Designing a minibinder against a fungal helical surface

The site on this target, a fungal N-terminal domain-containing protein from Mytilinidiales, mixes oily side chains with polar and charged ones. A binder must cover the oily groups without stranding the others away from water or a hydrogen-bonding partner. Every structure and binding effect here is a computer prediction, not a measurement.

The target, possibly one domain of the protein: MPAFGYSVGDCVASVDLLVRIIKALRDSGGSASEFQQLQIDLEFLGAVLNQLKILDLVPSGTSASQIDTATRFVQSTQGALSALLEKVGKFKDSLAKSPLRGKLPSALRKAQWALMYSNDIAKLRQKLTNNTISLNLFLETQSVGHSKAMALAFTSS

The starting design, an 87-residue minibinder with three helices: GLTKKQAKKVDRSSRKDRKALPRAQRRYLRAAAEDADGDDARRRDRRMRRAARRIARPLKRIKRRIQRAAGGSGPLSPSDLLVFASL

The predicted pose of the binder on its target:
């Protein structure tokens, strides 16, 4: 199916990935503060992607160059989310097979810390942060009201 | 436009601004998750707007740095934002 500018399907796929990551984090010990921080980061990114979806539904004045740029943002985000889901999913699966399942809280906390401070997770989080910054600024350039992009974009459902 | 070298300089000079975002984002999302109505909803919305402004300030500083590094005073270029995102 040909995409009309940047693909709404790619936005939907990216939101699906982040929801699956959040679920995997909650299943792996959802009260851990580092997991909660990552969940918040992902929820914020989800809000930004939802605003990008809404922008695609109002196509007037959008150039082909801007559409290509938005597509590249979403695809880069999707790639980072796919990699993050793989790592968190492996962690969740490892806990399901392990004697750590609710029996040794200190060992579980150590494993959660080892995951969140790993080099791979740190790189993915920084990339997602830079993507979120760039997406927010991109939405600002596409917005009719400048204050809406910064203050009110995140208040819509 | 913005080169990778210029984008890295912007990223380094924006370290404090990047690190300020998570606290404001957390406050915004906590307020947004509150199930409130009436006067409580007005106070929740005020906290959300304050958090949104705390998100907007570091983003505005990062935006200005990208614009200066790219040599332009015009609208922020989407392609320059892609270079920044690719770091």
């Amino acid at each position: 199916m040909p995409a009309f500018g940047y693909s709404v399907g790619d936005c939907v796929a990216s939101v699906d990935l982040l929801v699956r990551i959040i679920k995997a984090l909650r299943d792996s010990g959802g009260s851990a503060s580092e997991f909660q921080q990552l969940q918040i980061d992902l929820e914020f990114l989800g809000a930004v992607l939802n605003q990008l979806k809404i922008l695609d539904l109002v196509p007037s004045g959008t150039s082909a160059s801007q559409i290509d740029t938005a597509t590249r943002f979403v695809q880069s985000t999707q790639g980072a989310l796919s990699a993050l889901l793989e790592k968190v999913g492996k962690f969740k699966d490892s806990l399901a097979k392990s004697p750590l399942r609710g029996k040794l809280p200190s060992a579980l906390r150590k494993a959660q810390w080892a995951l969140m401070y790993s080099n791979d997770i740190a790189k993915l989080r920084q990339k997602l942060t830079n993507n979120t910054i760039s997406l927010n600024l991109f939405l600002e350039t596409q917005s009719v009201g400048h204050s809406k992009a910064m203050a009110l974009a995140f208040t819509s459902s | 436009g913005l080169t990778k070298k210029q984008a890295k300089k912007v990223d380094r000079s924006s370290r404090k601004d990047r690190k300020a975002l998570p606290r404001a984002q957390r406050r915004y999302l906590r307020a947004a998750a509150e199930d409130a109505d009436g006067d409580d909803a007005r106070r929740r919305d005020r906290r959300m707007r304050r958090a949104a402004r705390r998100i907007a300030r570091p983003l505005k500083r990062i935006k200005r740095r990208i614009q200066r590094a790219a040599g332009g005073s015009g609208p922020l270029s989407p392609s320059d934002l892609l270079v920044f995102a690719s770091l």

All swaps are in the binder, and each variant is built on and compared with the current lead, initially the starting design.

Problem: What follows from changing arginine 18 to phenylalanine and tyrosine 28 to histidine, both in helix 1?

Solution: Predicted affinity falls steeply, and the swaps are dropped. In the lead, Arg18 rests on target Ile133, while Tyr28 hydrogen-bonds to the backbone of target Phe154 and Thr155. The variant has no reliable placement, so neither swap can be singled out.

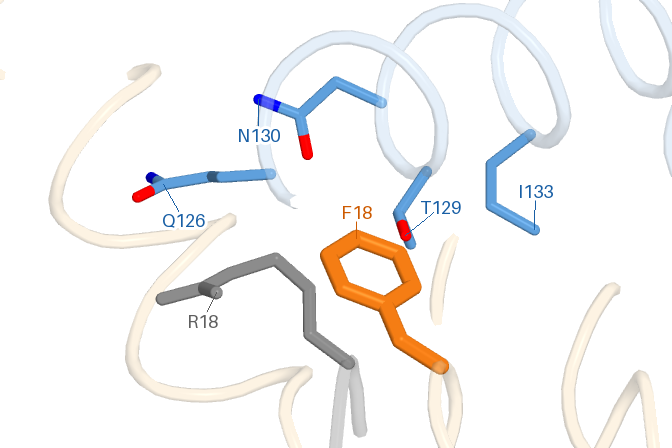
Arginine 18 to phenylalanine, with the old side chain gray, the new one orange, and target Gln126, Thr129, Asn130 and Ile133 blue. The close-ups each come from a single predicted structure, whose polar contacts are dashed; the description keeps to bonds found in a majority of the models.

Problem: How does methionine 48 to glutamine in helix 2 fare alongside leucine 82 to methionine in helix 3?

Solution: The modelled interaction is essentially unchanged, and the lead stays. Position 48 goes from no steady contact to grazing target Phe154. Met82 gives up target Thr69 but keeps Arg72 and Phe73, suggesting that a flexible, oily chain can substitute for leucine.

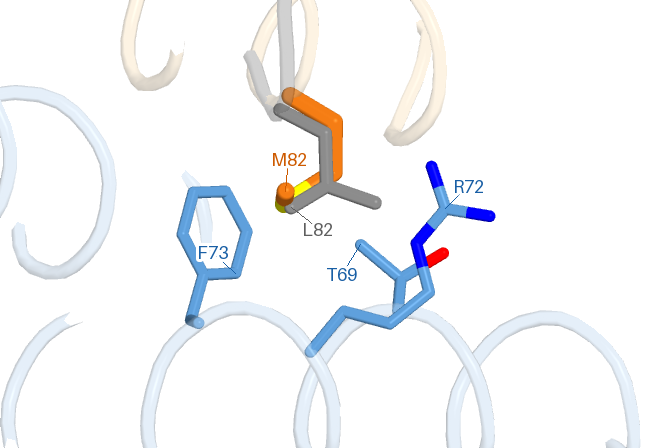
Leucine 82 to methionine beside target Thr69, Arg72 and Phe73.

Problem: What does leucine 87 to valine do at the binder's tail?

Solution: This variant is expected to be a stronger binder and becomes the current lead. Leucine only brushes target Asn130, and the shorter valine brushes Gln126 as well, while binder Leu59 leaves target Ile133. These contacts do not explain the gain.

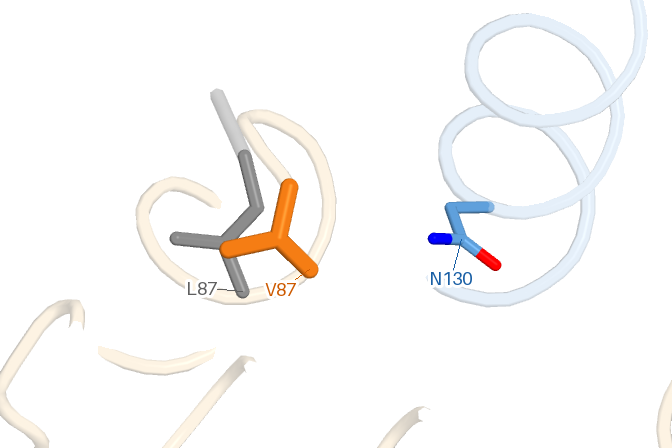
Leucine 87 to valine near target Asn130.

Problem: What happens with aspartate 11 to leucine and arginine 18 to lysine, both in helix 1?

Solution: The modelled interaction gets weaker, so neither is kept. Asp11 hydrogen-bonds to target Gln126 and Asn130, whereas leucine cannot and merely skims Asn130. Lys18 preserves arginine's contacts with target Thr129 and Ile133. Poor engagement at position 11 is a plausible cause, though not an isolated one.

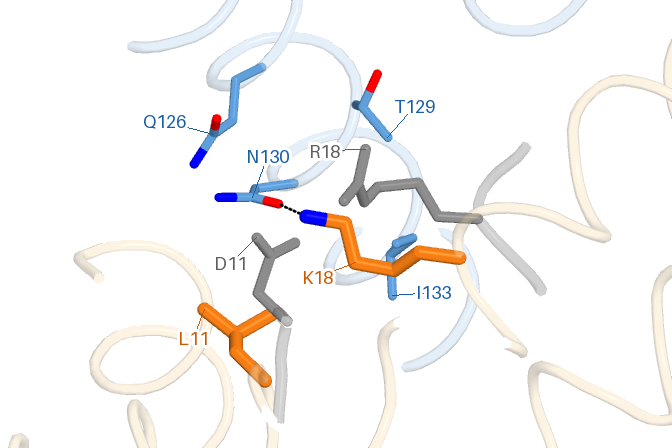
Aspartate 11 to leucine and arginine 18 to lysine, with target Gln126, Thr129, Asn130 and Ile133.

Problem: What is the effect of serine 13 to glutamate in helix 1?

Solution: Predicted affinity holds about level, and the lead stays. Neither residue makes steady contact with the target, so the added charge probably sits in water.

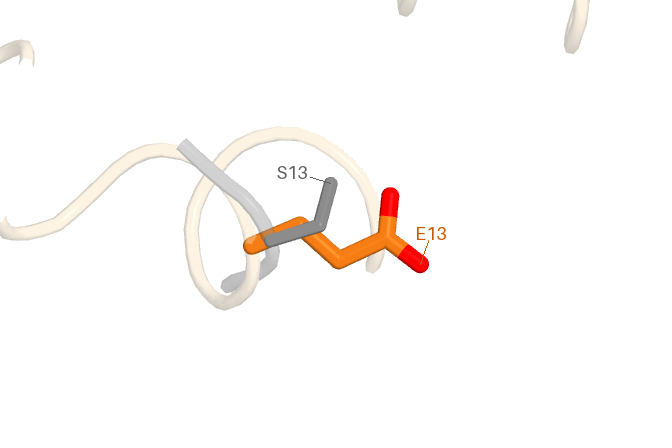
Serine 13 to glutamate, with no target residue close enough to draw.

Problem: How does helix 2 take isoleucine 62 to lysine and isoleucine 66 to valine?

Solution: A much weaker binder is expected, and both are discarded. Ile62 lies against target Ile133, and Ile66 grazes Leu137. The variant cannot be placed with confidence. A charge on this oily patch may be costly, though the shortened residue 66 could contribute.

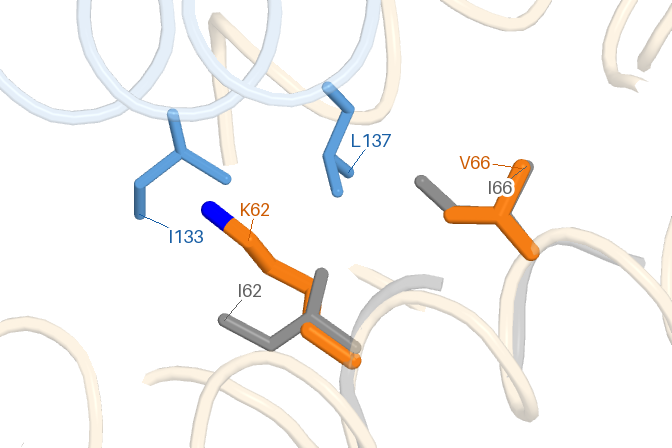
Isoleucine 62 to lysine and isoleucine 66 to valine, overlaid on the lead's pose beside target Ile133 and Leu137.

Problem: What comes of proline 22 to valine in helix 1 with alanine 85 to valine in helix 3?

Solution: The modelled interaction gets far weaker, and the lead stands. Pro22 contacts target Ile40, Asp41 and Phe44. Ala85 nestles against target Phe73 and Asn131, its backbone bonding to Ser134. No dependable pose remains. Branched valine may crowd position 85, but either swap could be responsible.

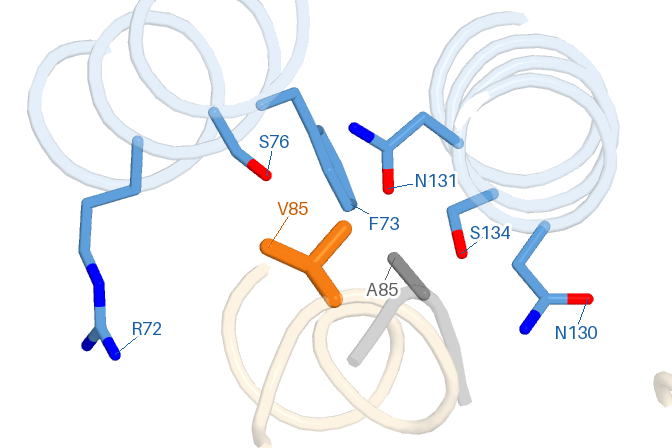
Alanine 85 to valine among target Phe73, Asn131 and Ser134.

Problem: What results from aspartate 11 to tyrosine and proline 22 to serine in helix 1?

Solution: Predicted affinity rises sharply, making this the current lead. Tyr11 replaces hydrogen bonds with packing against target Gln126 and Asn130, perhaps offering a broader face than leucine could. Ser22 trades proline's packing for a hydrogen bond to target Gln37. The pose shifts, bringing binder Ile55 onto target Phe44 and binder Leu59 back onto target Ile133. The swaps share the credit.

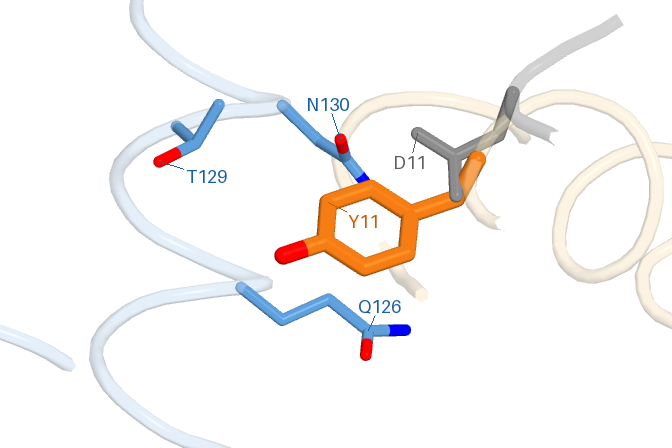
Aspartate 11 to tyrosine beside target Gln126, Thr129 and Asn130.

Problem: Where does leucine 29 to phenylalanine, in helix 1, leave the design?

Solution: It is expected to bind more weakly, so leucine stays. Both side chains meet target Glu43 and Phe44, but binder Leu59 loses target Leu137. The larger ring may nudge the helices out of position, despite new backbone hydrogen bonds elsewhere.

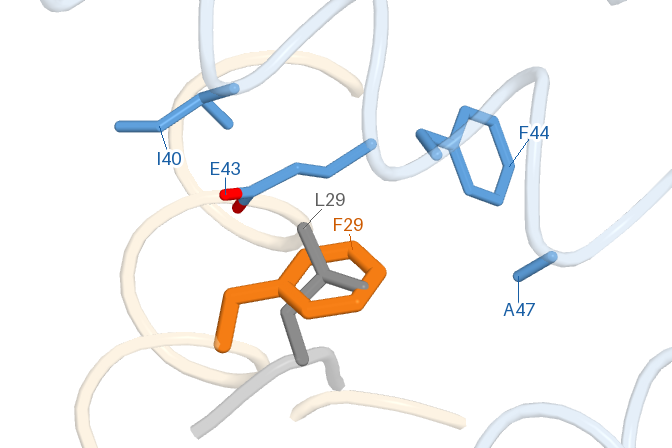
Leucine 29 to phenylalanine near target Ile40, Glu43 and Phe44.

Problem: How do leucine 81 to glutamine and leucine 82 to tyrosine affect helix 3's fit?

Solution: Predicted affinity falls heavily, and both are rejected. Leu81 sits among target Phe73, Ser134, Leu137 and Phe138, while Leu82 covers Thr69, Arg72 and Phe73. The variant's placement is uncertain. Polar groups probably suit this largely oily region poorly, although their separate effects are unknown.

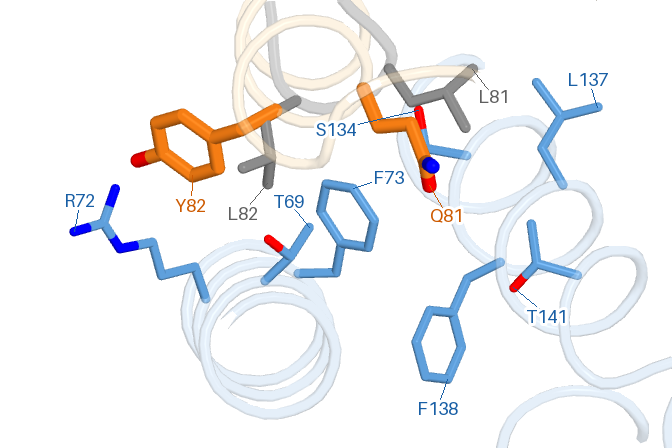
Leucine 81 to glutamine and leucine 82 to tyrosine, with target Thr69, Arg72, Phe73, Leu137 and Phe138.

Problem: What about isoleucine 62 to leucine in helix 2, plus leucine 82 to phenylalanine in helix 3?

Solution: The modelled interaction gets weaker, leaving the lead in place. Leu62 still meets target Ile133. Phe82 keeps target Arg72 and Phe73 and loses Thr69, but so did methionine without evident cost. Side-chain shape at either position may matter more than that lost contact.

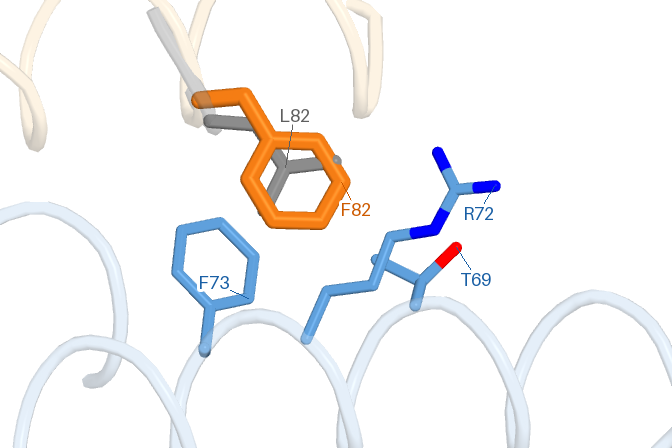
Leucine 82 to phenylalanine beside target Thr69, Arg72 and Phe73.

Problem: What do glutamine 25 to alanine and arginine 30 to lysine do in helix 1?

Solution: Predicted affinity rises, and this variant becomes the current lead. Ala25 keeps glutamine's contact with target Phe44, and position 30 has no steady partner either way. Binder Leu21 regains target Phe44, and binder Ser22 adds a hydrogen bond to target Asp41. The smaller alanine may let the helix settle closer, though it is not tested alone.

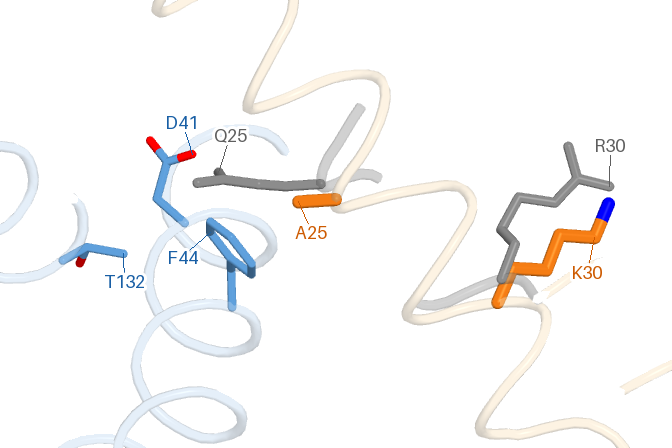
Glutamine 25 to alanine and arginine 30 to lysine, with target Asp41, Phe44 and Thr132.

Problem: What follows alanine 56 to lysine and leucine 59 to phenylalanine in helix 2?

Solution: The modelled interaction gets much weaker, and neither carries forward. Position 56 lacks steady contact before and after. Phe59 keeps target Ile133 and Asn136 but exchanges Leu137 for Phe44. Binder Leu29 and Ile55 lose target Phe44, and binder Leu21 loses target Ile133, suggesting that the ring displaces its neighbours.

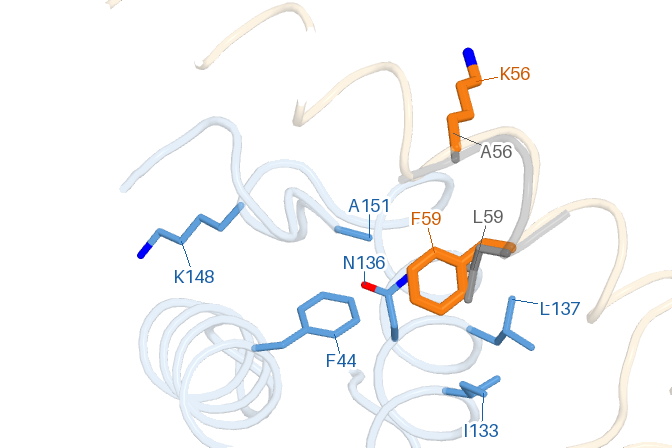
Alanine 56 to lysine and leucine 59 to phenylalanine, with target Phe44, Ile133, Asn136 and Leu137.

Problem: How does isoleucine 66 to valine in helix 2 combine with phenylalanine 84 to asparagine in helix 3?

Solution: The variant is expected to be a far weaker binder and is set aside. Phe84 covers target Asn130 and Ile133, and Ile66 lightly touches Leu137. No trustworthy pose emerges. Small, polar asparagine may leave the patch uncovered, but Val66 also appeared in an earlier steep decline and remains suspect.

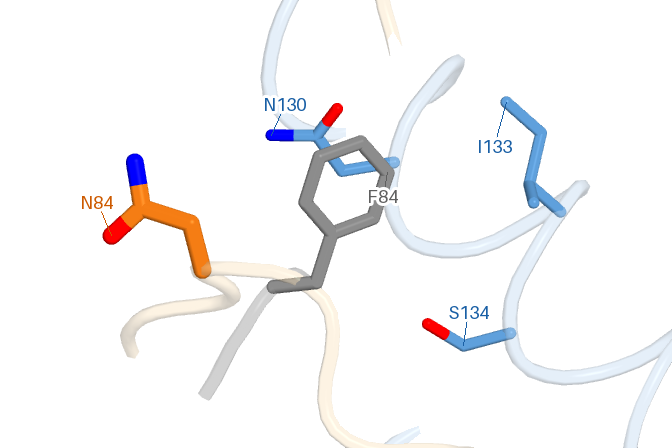
Phenylalanine 84 to asparagine beside target Asn130, Ile133 and Ser134.

Problem: What does alanine 85 to glutamate do in helix 3?

Solution: Predicted affinity falls a long way, so alanine stays. Glutamate forms a salt bridge with target Arg72 but loses alanine's packing on Phe73 and Asn131 and its backbone bond to Asn131. Binder Ser22 also loses its hydrogen bonds to the target. The space apparently needs a small residue, consistent with the valine variant.

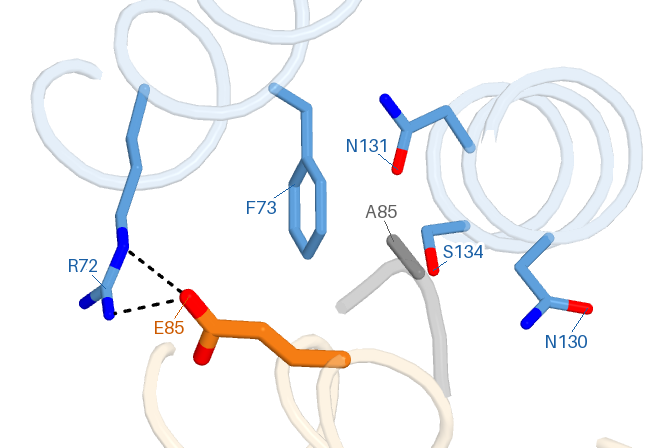
Alanine 85 to glutamate among target Arg72, Phe73 and Asn131.

Problem: What is the result of leucine 81 to tryptophan in helix 3?

Solution: The modelled interaction gets far weaker, and leucine is retained. Its pocket, lined by target Phe73, Ser134, Leu137 and Phe138, probably cannot hold tryptophan, and no convincing pose is found. Together with the glutamine variant, this suggests that both size and oiliness matter.

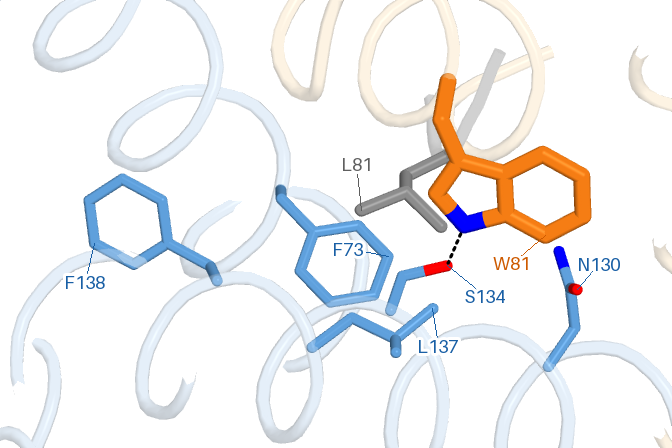
Leucine 81 to tryptophan among target Phe73, Ser134, Leu137 and Phe138.

The best design carries Tyr11, Ser22, Ala25, Lys30 and Val87. It has a confidently modelled interface and is expected to bind far more strongly than the start.

Its sequence: GLTKKQAKKVYRSSRKDRKALSRAARRYLKAAAEDADGDDARRRDRRMRRAARRIARPLKRIKRRIQRAAGGSGPLSPSDLLVFASV

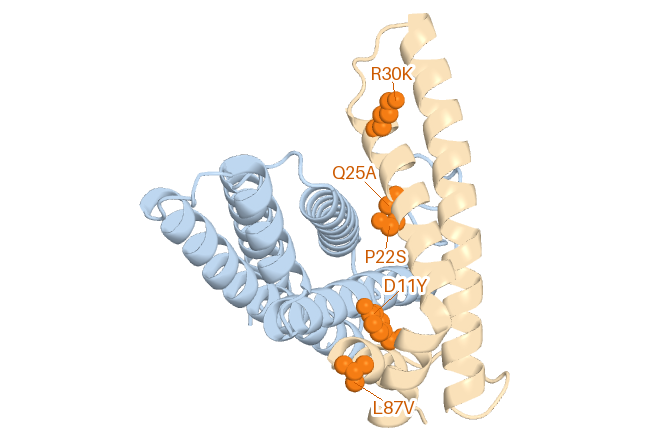
The final complex, with the target pale blue, the binder pale orange, and side chains that differ from the start as orange spheres.

The predictions favor well-fitted hydrophobic side chains across the target's oily patches. Around target Phe73, Leu137 and Phe138, that means binder Leu81, leucine or methionine at 82, and a small Ala85. Target Ile133 is covered by binder Leu21, Leu59, Ile62 and Phe84, and target Phe44 by binder Leu21, Ala25, Leu29 and Ile55. At the polar edges, the favored design sets binder Tyr11 against target Gln126, hydrogen-bonds binder Ser22 to target Gln37 and Asp41, and pairs binder Lys63 with target Glu140.

The predictions argue against larger rings at binder positions 29 and 81, and against glutamate at 85 despite its salt bridge. Less certainly, because the swaps came in pairs, they disfavor rings at 59 and 82, polar residues at 62, 81 and 84, and valine at 66.